Student: The target is the HTH arsR-type domain-containing protein from Magnetospirillum moscoviense.

Target sequence: MANPVRLAILSELANGERSVGELRDLVGLQPSALSQHLARLRVAGLVTTRRDATRIYYSLAENQTRALLRGLRQAVAL

Starting minibinder: MSSAERRILDILERYLDKVIDGLVAMRANGIEPDEERVDEIVNRHIEDARRRVRRVLRREARRAAAQ

Modelled complex:
């Protein structure tokens, strides 16, 4: 049975830019598990990063995610 | 969370995995996905996902009507 963790990550990032620590707290994952999911999303080009001093922030790659979010909405539509 | 909601989330996660795999494969072949290419991959898998979600929702409607 699939784990909906990546949907949860995308949902939180749709609400705004998040640091790695914020994502870990919001999703409830161990650091290594979160890092693996974020790496996969980043390689796919669905998230981008921004460095601000010592922190790294994640956000949706809005152009690339627009079609995906539309597809997810269409998948649940009758 | 209901059983139907869990099934729908599983369907959406699998759909998301297929889209991610397509995007990763494209980048591995040196192709940077733009909006049109993302649309192509999204659309490639959408009908299967919609069919599976629709089946779950129809089953739930029958259960509700029987109550």
């Amino acid at each position: 049975m699939a784990n909906p963790v990546r949907l949860a990550i995308l949902s939180e990032l749709a609400n705004g830019e998040r640091s790695v620590g914020e994502l870990r707290d919001l999703v409830g994952l161990q650091p290594s598990a979160l890092s693996q999911h974020l790496a996969r999303l980043r390689v796919a080009g669905l998230v981008t990063t921004r460095r601000d001093a010592t922190r790294i922030y994640y956000s949706l790659a809005e152009n690339q995610t627009r079609a995906l979010l539309r597809g997810l909405r269409q998948a649940v539509a009758l | 969370m209901s059983s139907a909601e869990r099934r729908i989330l599983d369907i959406l996660e699998r759909y998301l995995d297929k889209v991610i795999d397509g995007l990763v494969a494209m980048r591995a072949n040196g192709i940077e996905p733009d909006e049109e290419r993302v649309d192509e991959i999204v659309n490639r898998h959408i009908e299967d996902a919609r069919r599976r979600v629709r089946r779950v929702l129809r089953r739930e409607a029958r259960r509700a009507a029987a109550q």

Tutor: All structures and effects on binding here come from prediction, not measurement.

Student: What do V19A, E35K and L57V do to the starting binder?

Tutor: The modelled interface deteriorates sharply, and the binder cannot be placed reliably. Originally, V19 rests against target L68, L57 against target L78, and E35 forms a salt bridge with target R66. Smaller side chains could loosen the packing and lysine could repel the arginine, but these effects cannot be separated. The starting design remains the current lead.

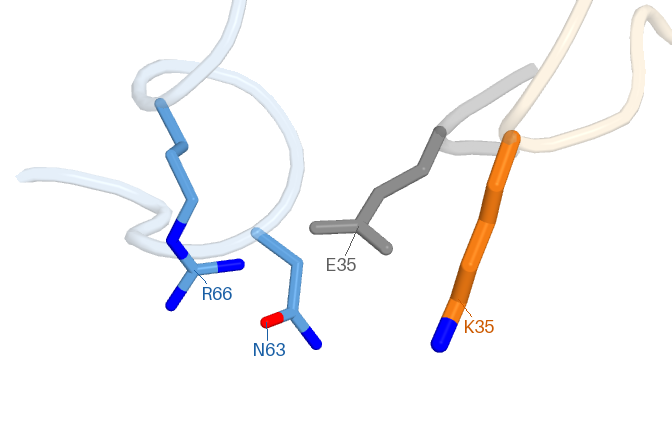
Binder E35K, laid onto the earlier pose, is shown near target N63 and R66, with the old side chain gray, the new one orange and target residues blue. These views use one predicted model apiece and draw its polar contacts as dashes; some don't hold up in repeat predictions, and the text doesn't count them.

Student: What about E13D with E35Q?

Tutor: The modelled interface improves, making this the current lead. On the binder's first helix, D13 keeps the salt bridge to target R6 and hydrogen bonds to the backbone of R6 and L7. Binder D17 and I20 also settle against that arginine. On the second helix, Q35 gives up the bridge to target R66. The shorter aspartate may fit more snugly, though neither substitution is tested alone.

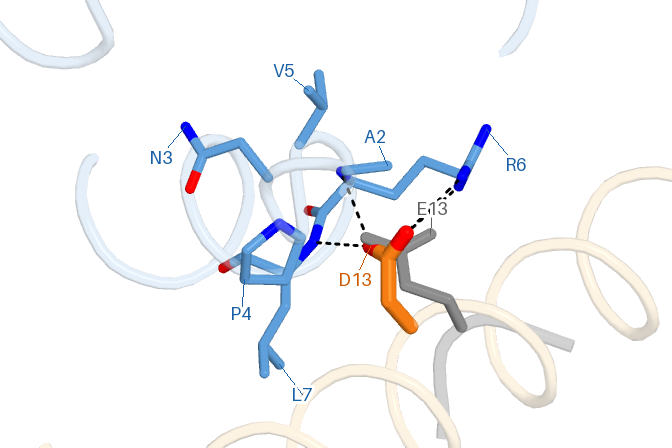
Binder E13D is shown with target A2 through L7.

Student: And D17E with V19K?

Tutor: The modelled interface deteriorates badly, leaving no trustworthy pose. Binder D17 had paired with target R6 and R40, and V19 lay against target L68. Glutamate preserves the charge, whereas lysine brings one into a hydrophobic contact, so V19K is the likelier culprit. Neither is kept.

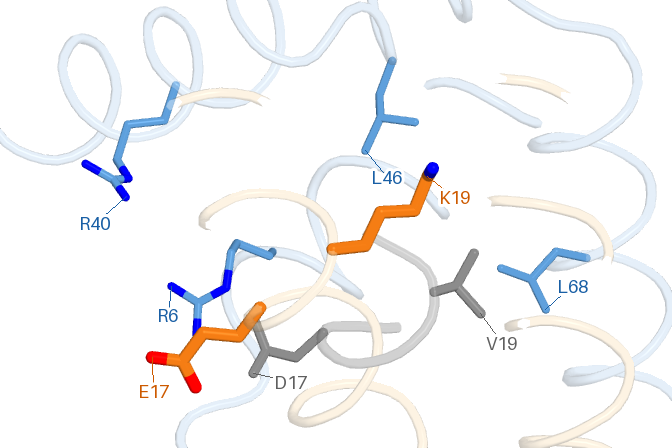
Binder D17E and V19K are shown with target R6, R40, L46 and L68.

Student: What happens with D10L?

Tutor: It improves the modelled interface and joins the current lead. The aspartate only grazed target M1, while leucine lies against A2, N3 and P4 in the target's N-terminal loop. A nonpolar side chain probably covers that surface better, particularly the proline ring.

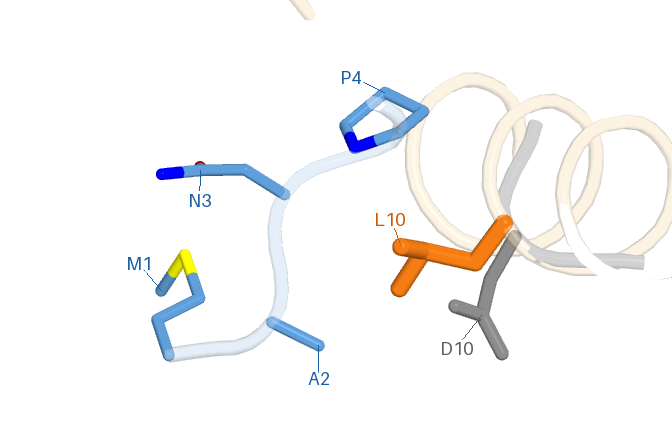
Binder D10L is shown with target M1, A2, N3 and P4.

Student: How do D13E, N29R and V42A fare?

Tutor: The modelled interface deteriorates, so they are dropped. Binder E13 keeps the backbone hydrogen bonds but loses the salt bridge to target R6, and nearby binder L10 leaves target N3 and P4. On the second helix, A42 still meets target A67 but no longer reaches L68. Binder position 29 has no lasting contact either way, which points toward the longer acid, the smaller hydrophobe or both.

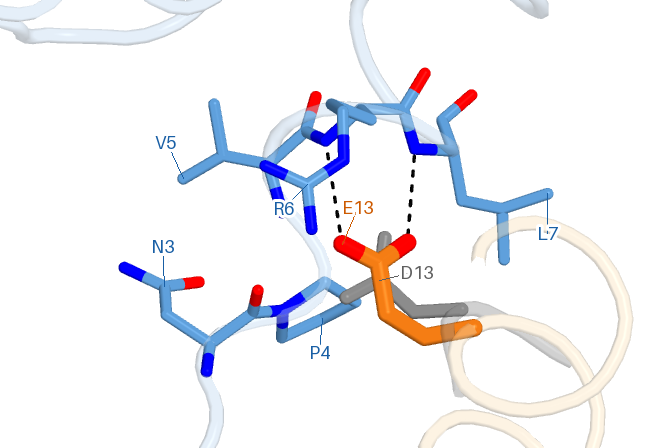
Binder D13E is shown with target N3 through L7.

Student: What about L9R, D13Y and E32G?

Tutor: Together they make the modelled interface deteriorate greatly, and the current lead stands. Binder L9 had covered target P4 and L7, which R9 does not. Y13 touches target A2, P4 and L7, but aspartate's hydrogen bonds and salt bridge are gone. Binder loop residue E32 had only brushed target Q64, so the first two substitutions seem more likely to matter.

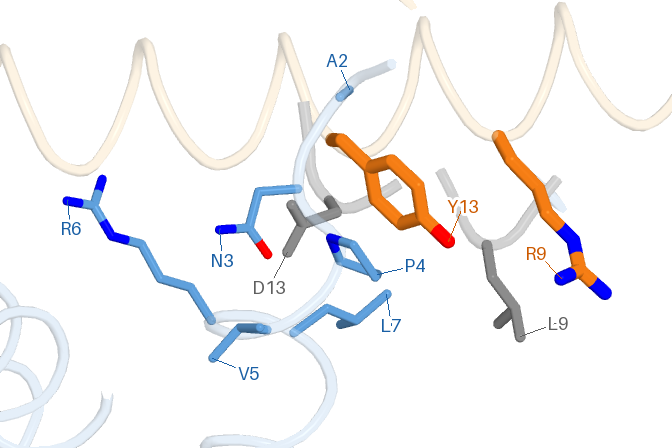
Binder D13Y and L9R are shown with target A2 through L7.

Student: What does V19L do alone?

Tutor: The modelled interface deteriorates, and valine stays. Leucine still meets target L68, but binder V42 loses target A67, despite some new contacts along the first helix. The extra bulk may shift how the binder's two helices sit on the target.

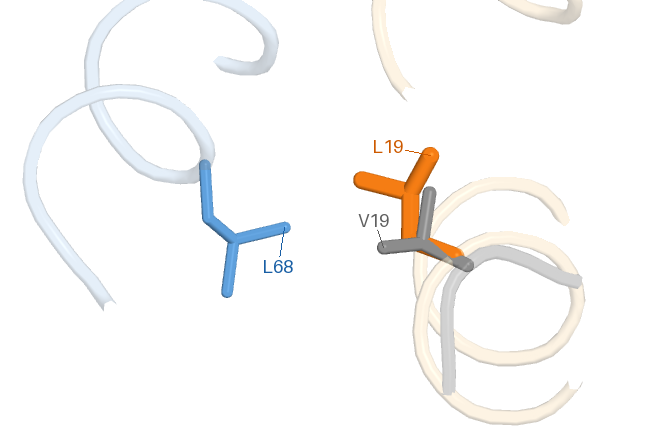
Binder V19L is shown with target L68.

Student: And D13E, Y15F and V42A?

Tutor: This set is discarded because the modelled interface deteriorates steeply. Binder E13 retains the bridge to target R6 but loses the backbone hydrogen bonds, and A42 no longer holds target A67 or L68. Binder F15 keeps target L72 and adds L68. As in the earlier round combining D13E and V42A, binder L10 slips off target N3 and P4, though the blame cannot be divided.

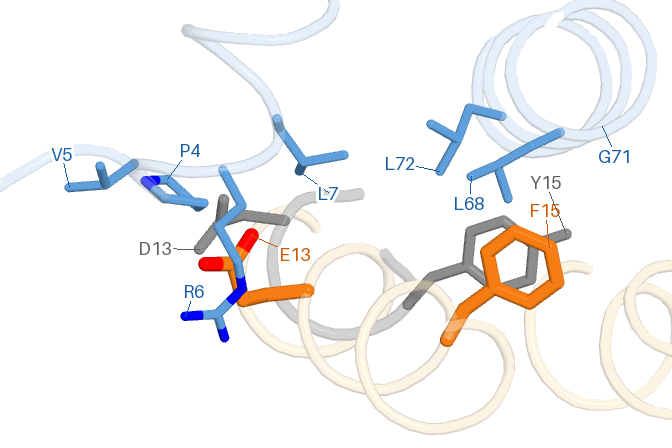
Binder D13E and Y15F are shown with target P4 through L7, L68, G71 and L72.

Student: What comes of V19Y?

Tutor: The modelled interface deteriorates by a wide margin, so valine stays again. Tyrosine reaches target L46 as well as L68, but binder Y15, L16 and V42 lose target L72, L68 and A67, respectively. The ring appears to gain contact at its neighbors' expense, suggesting that space here is tight.

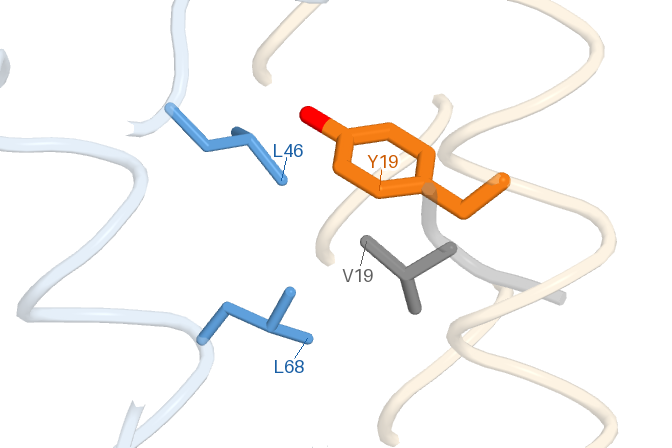
Binder V19Y is shown with target L46 and L68.

Student: How about D17T with D21E?

Tutor: The modelled interface deteriorates, and neither is adopted. Binder D17 had salt bridges to target R6 and R40, whereas T17 offers just a hydrogen bond to R6. Binder E21 preserves its position's bridge to R40. Losing a negative charge beside these arginines is a plausible cause, though D21E may contribute.

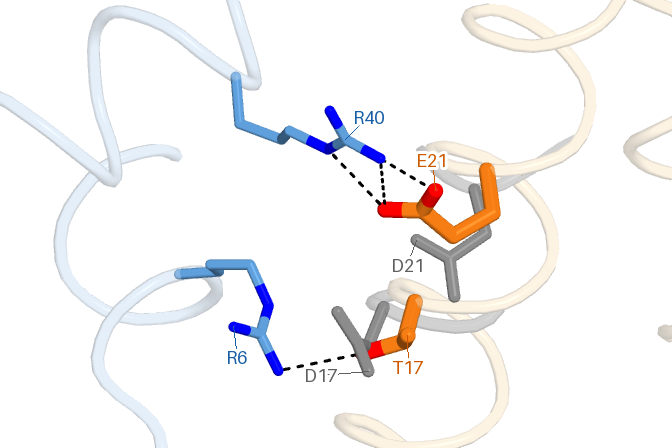
Binder D17T and D21E are shown with target R6 and R40.

Student: What do D17E, Q35E and I46L give?

Tutor: The modelled interface improves, and all three enter the current lead. Binder E17 keeps the bridge to target R6, though not to R40. Restoring binder E35 recovers the bridge to target R66 and contact with N63. Binder L46 adds target Q74 to the G71 and A75 that isoleucine touched. Charge pairing and broader packing could both help. That E17 is tolerated here also strengthens the earlier suspicion of V19K.

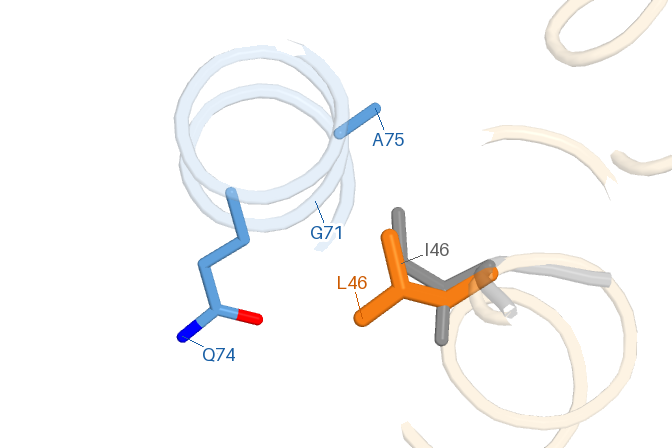
Binder I46L is shown with target G71, Q74 and A75.

Student: And R27E?

Tutor: The modelled interface is essentially unchanged, so the current lead stands. Arginine donated a hydrogen bond to the backbone of target V43 and touched A44. Glutamate simply rests against V43, while binder P33 picks up A44. That hydrogen bond seems dispensable.

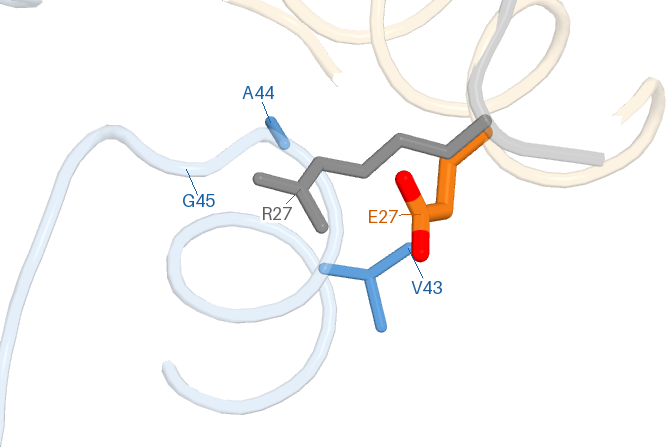
Binder R27E is shown with target V43, A44 and G45.

Student: What happens with Y15I and L46N?

Tutor: They cause the modelled interface to deteriorate severely and are not kept. Binder I15 holds target L72 but loses G71, and N46 hardly reaches target G71, Q74 and A75. The bridge from binder E35 to target R66 also disappears. Glycine and alanine leave a shallow surface on this target helix, which probably needs sizable hydrophobic side chains to cover it.

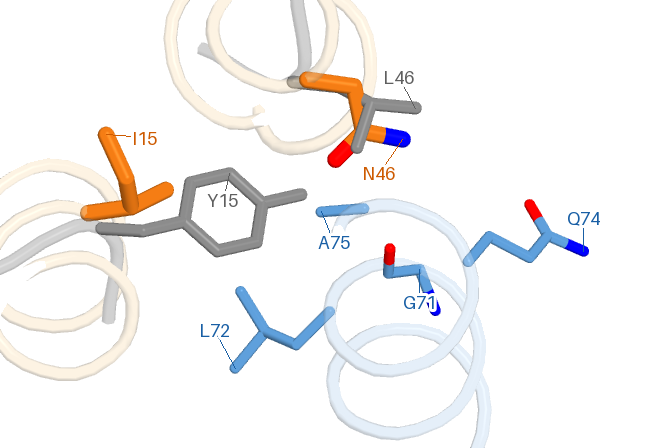
Binder L46N and Y15I are shown with target G71, L72, Q74 and A75.

Student: What about I20L, D21E and L23E?

Tutor: The modelled interface deteriorates drastically, with no dependable placement, so these are dropped. Binder I20 had touched target R6 and L41, D21 paired with target R40, and L23 lay against target A44 and L46. Putting glutamate on that nonpolar patch looks costly, but its effect is not isolated.

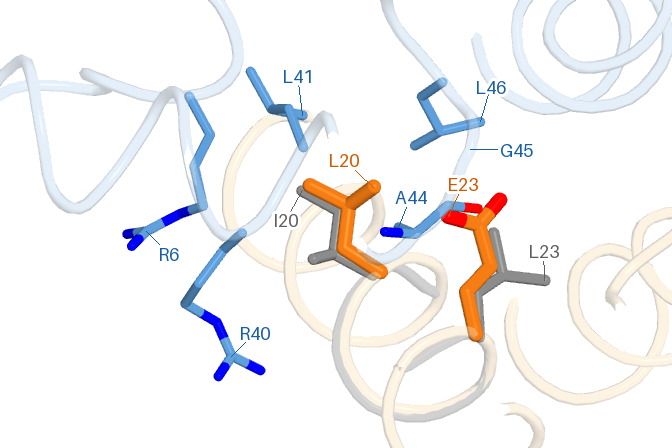
Binder I20L and L23E, laid onto the earlier pose, are shown with target R6, R40, L41, A44, G45 and L46.

Student: What does V53Y do?

Tutor: The modelled interface holds level, and valine is retained. It only skimmed target A75 and V76, whereas tyrosine leans on V76 and hydrogen bonds to its backbone. However, binder E35, D39 and L46, along the same helix, lose contact with target N63, A67 and G71, perhaps cancelling the gain.

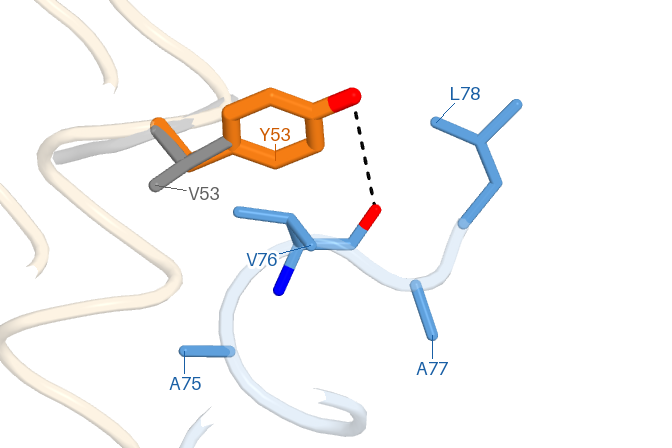
Binder V53Y is shown with target A75 through L78.

Student: And V42T?

Tutor: It makes little difference to the modelled interface and is not adopted. Threonine, similar to valine in shape, keeps target L68 but loses A67. Binder V19 also loses target L68, while binder V38 gains target L46 and Q64. The packing seems able to rearrange around a hydroxyl here.

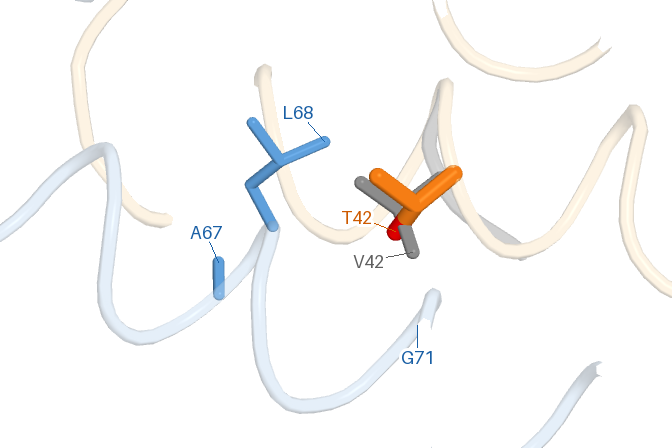
Binder V42T is shown with target A67, L68 and G71.

Student: How do L9F and N43D fare?

Tutor: The modelled interface stays much the same, as does the current lead. Binder F9 covers target P4 and L7, as leucine did. Binder D43 forms a salt bridge to target R70, where asparagine had no persistent contact. The contacts do not explain why this brings no gain.

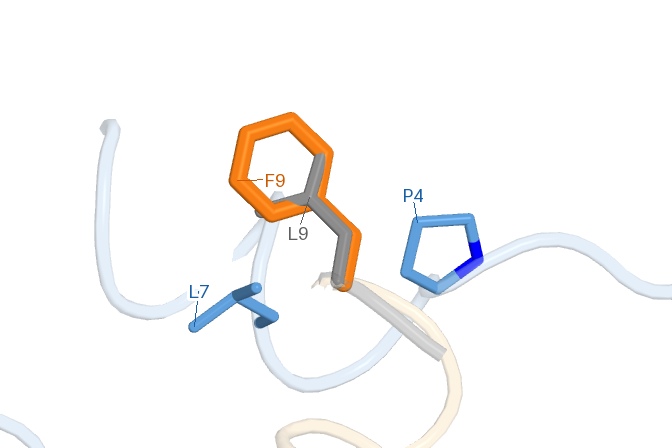
Binder L9F is shown with target P4 and L7.

Student: What about D13K, Y15F and R54W?

Tutor: The modelled interface deteriorates heavily, and no credible pose emerges. Binder Y15 had covered target G71 and L72, and R54 scarcely met target L78. My main suspect is D13K: lysine cannot accept aspartate's backbone hydrogen bonds and would bring positive charge beside target R6. With three substitutions at once, that remains an inference, and none is kept.

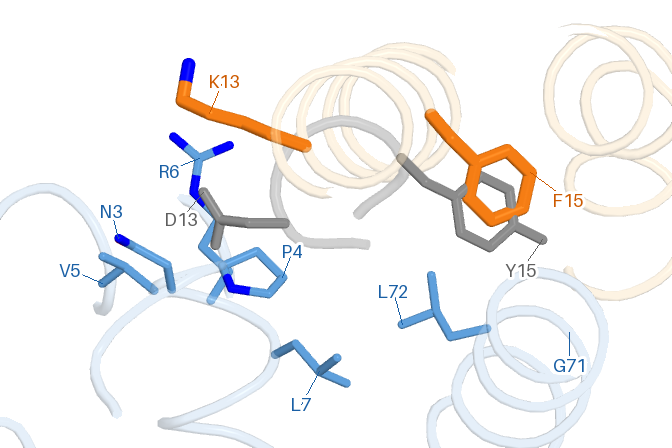
Binder D13K and Y15F are shown with target N3 through L7, G71 and L72.

Student: Which design comes out best overall?

Tutor: The one reached with D17E, Q35E and I46L. It differs from the start by D10L, E13D, D17E and I46L, and its modelled interface is greatly improved and confidently predicted.

Final sequence: MSSAERRILLILDRYLEKVIDGLVAMRANGIEPDEERVDEIVNRHLEDARRRVRRVLRREARRAAAQ

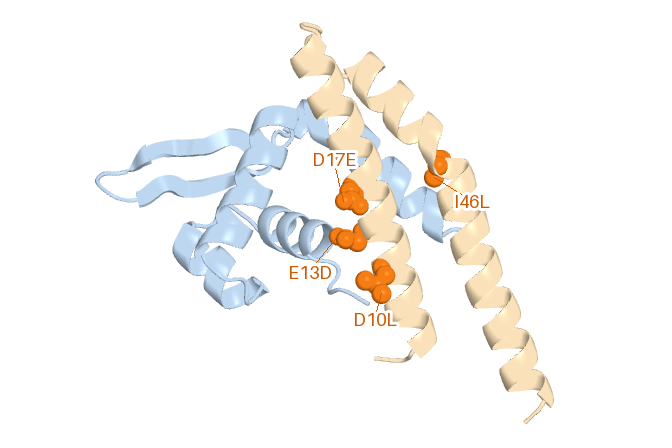
The final complex is shown with the target pale blue, the binder pale orange and the side chains that differ from the start as orange spheres.

Student: So what does this target want from a binder?

Tutor: The predictions favor hydrophobic packing flanked by acids. Aspartate at binder position 13 appears to cap the target helix beginning at V5, accepting backbone hydrogen bonds while pairing with R6. Acids at binder positions 17, 21, 35 and 39 meet target R6, R40, R66 and R70, respectively.

For packing, they favor leucine at binder position 10 and leucine or phenylalanine at 9, against the target's N-terminal loop. Binder L12, Y15, L16 and L46 cover the target helix running from L68 to V76, while I20, L23 and V24 cover the region around target L41 to L46. Beside target L68, binder position 19 does best with valine, and 42 accepts valine or threonine.

The clearest thing to avoid is extra bulk at binder position 19. Evidence from combined substitutions also argues against charges at 9, 19 or 23, asparagine at 46, and losing the acid at 13 or 17. Extra polar contacts at the edges bring no predicted gain in these rounds.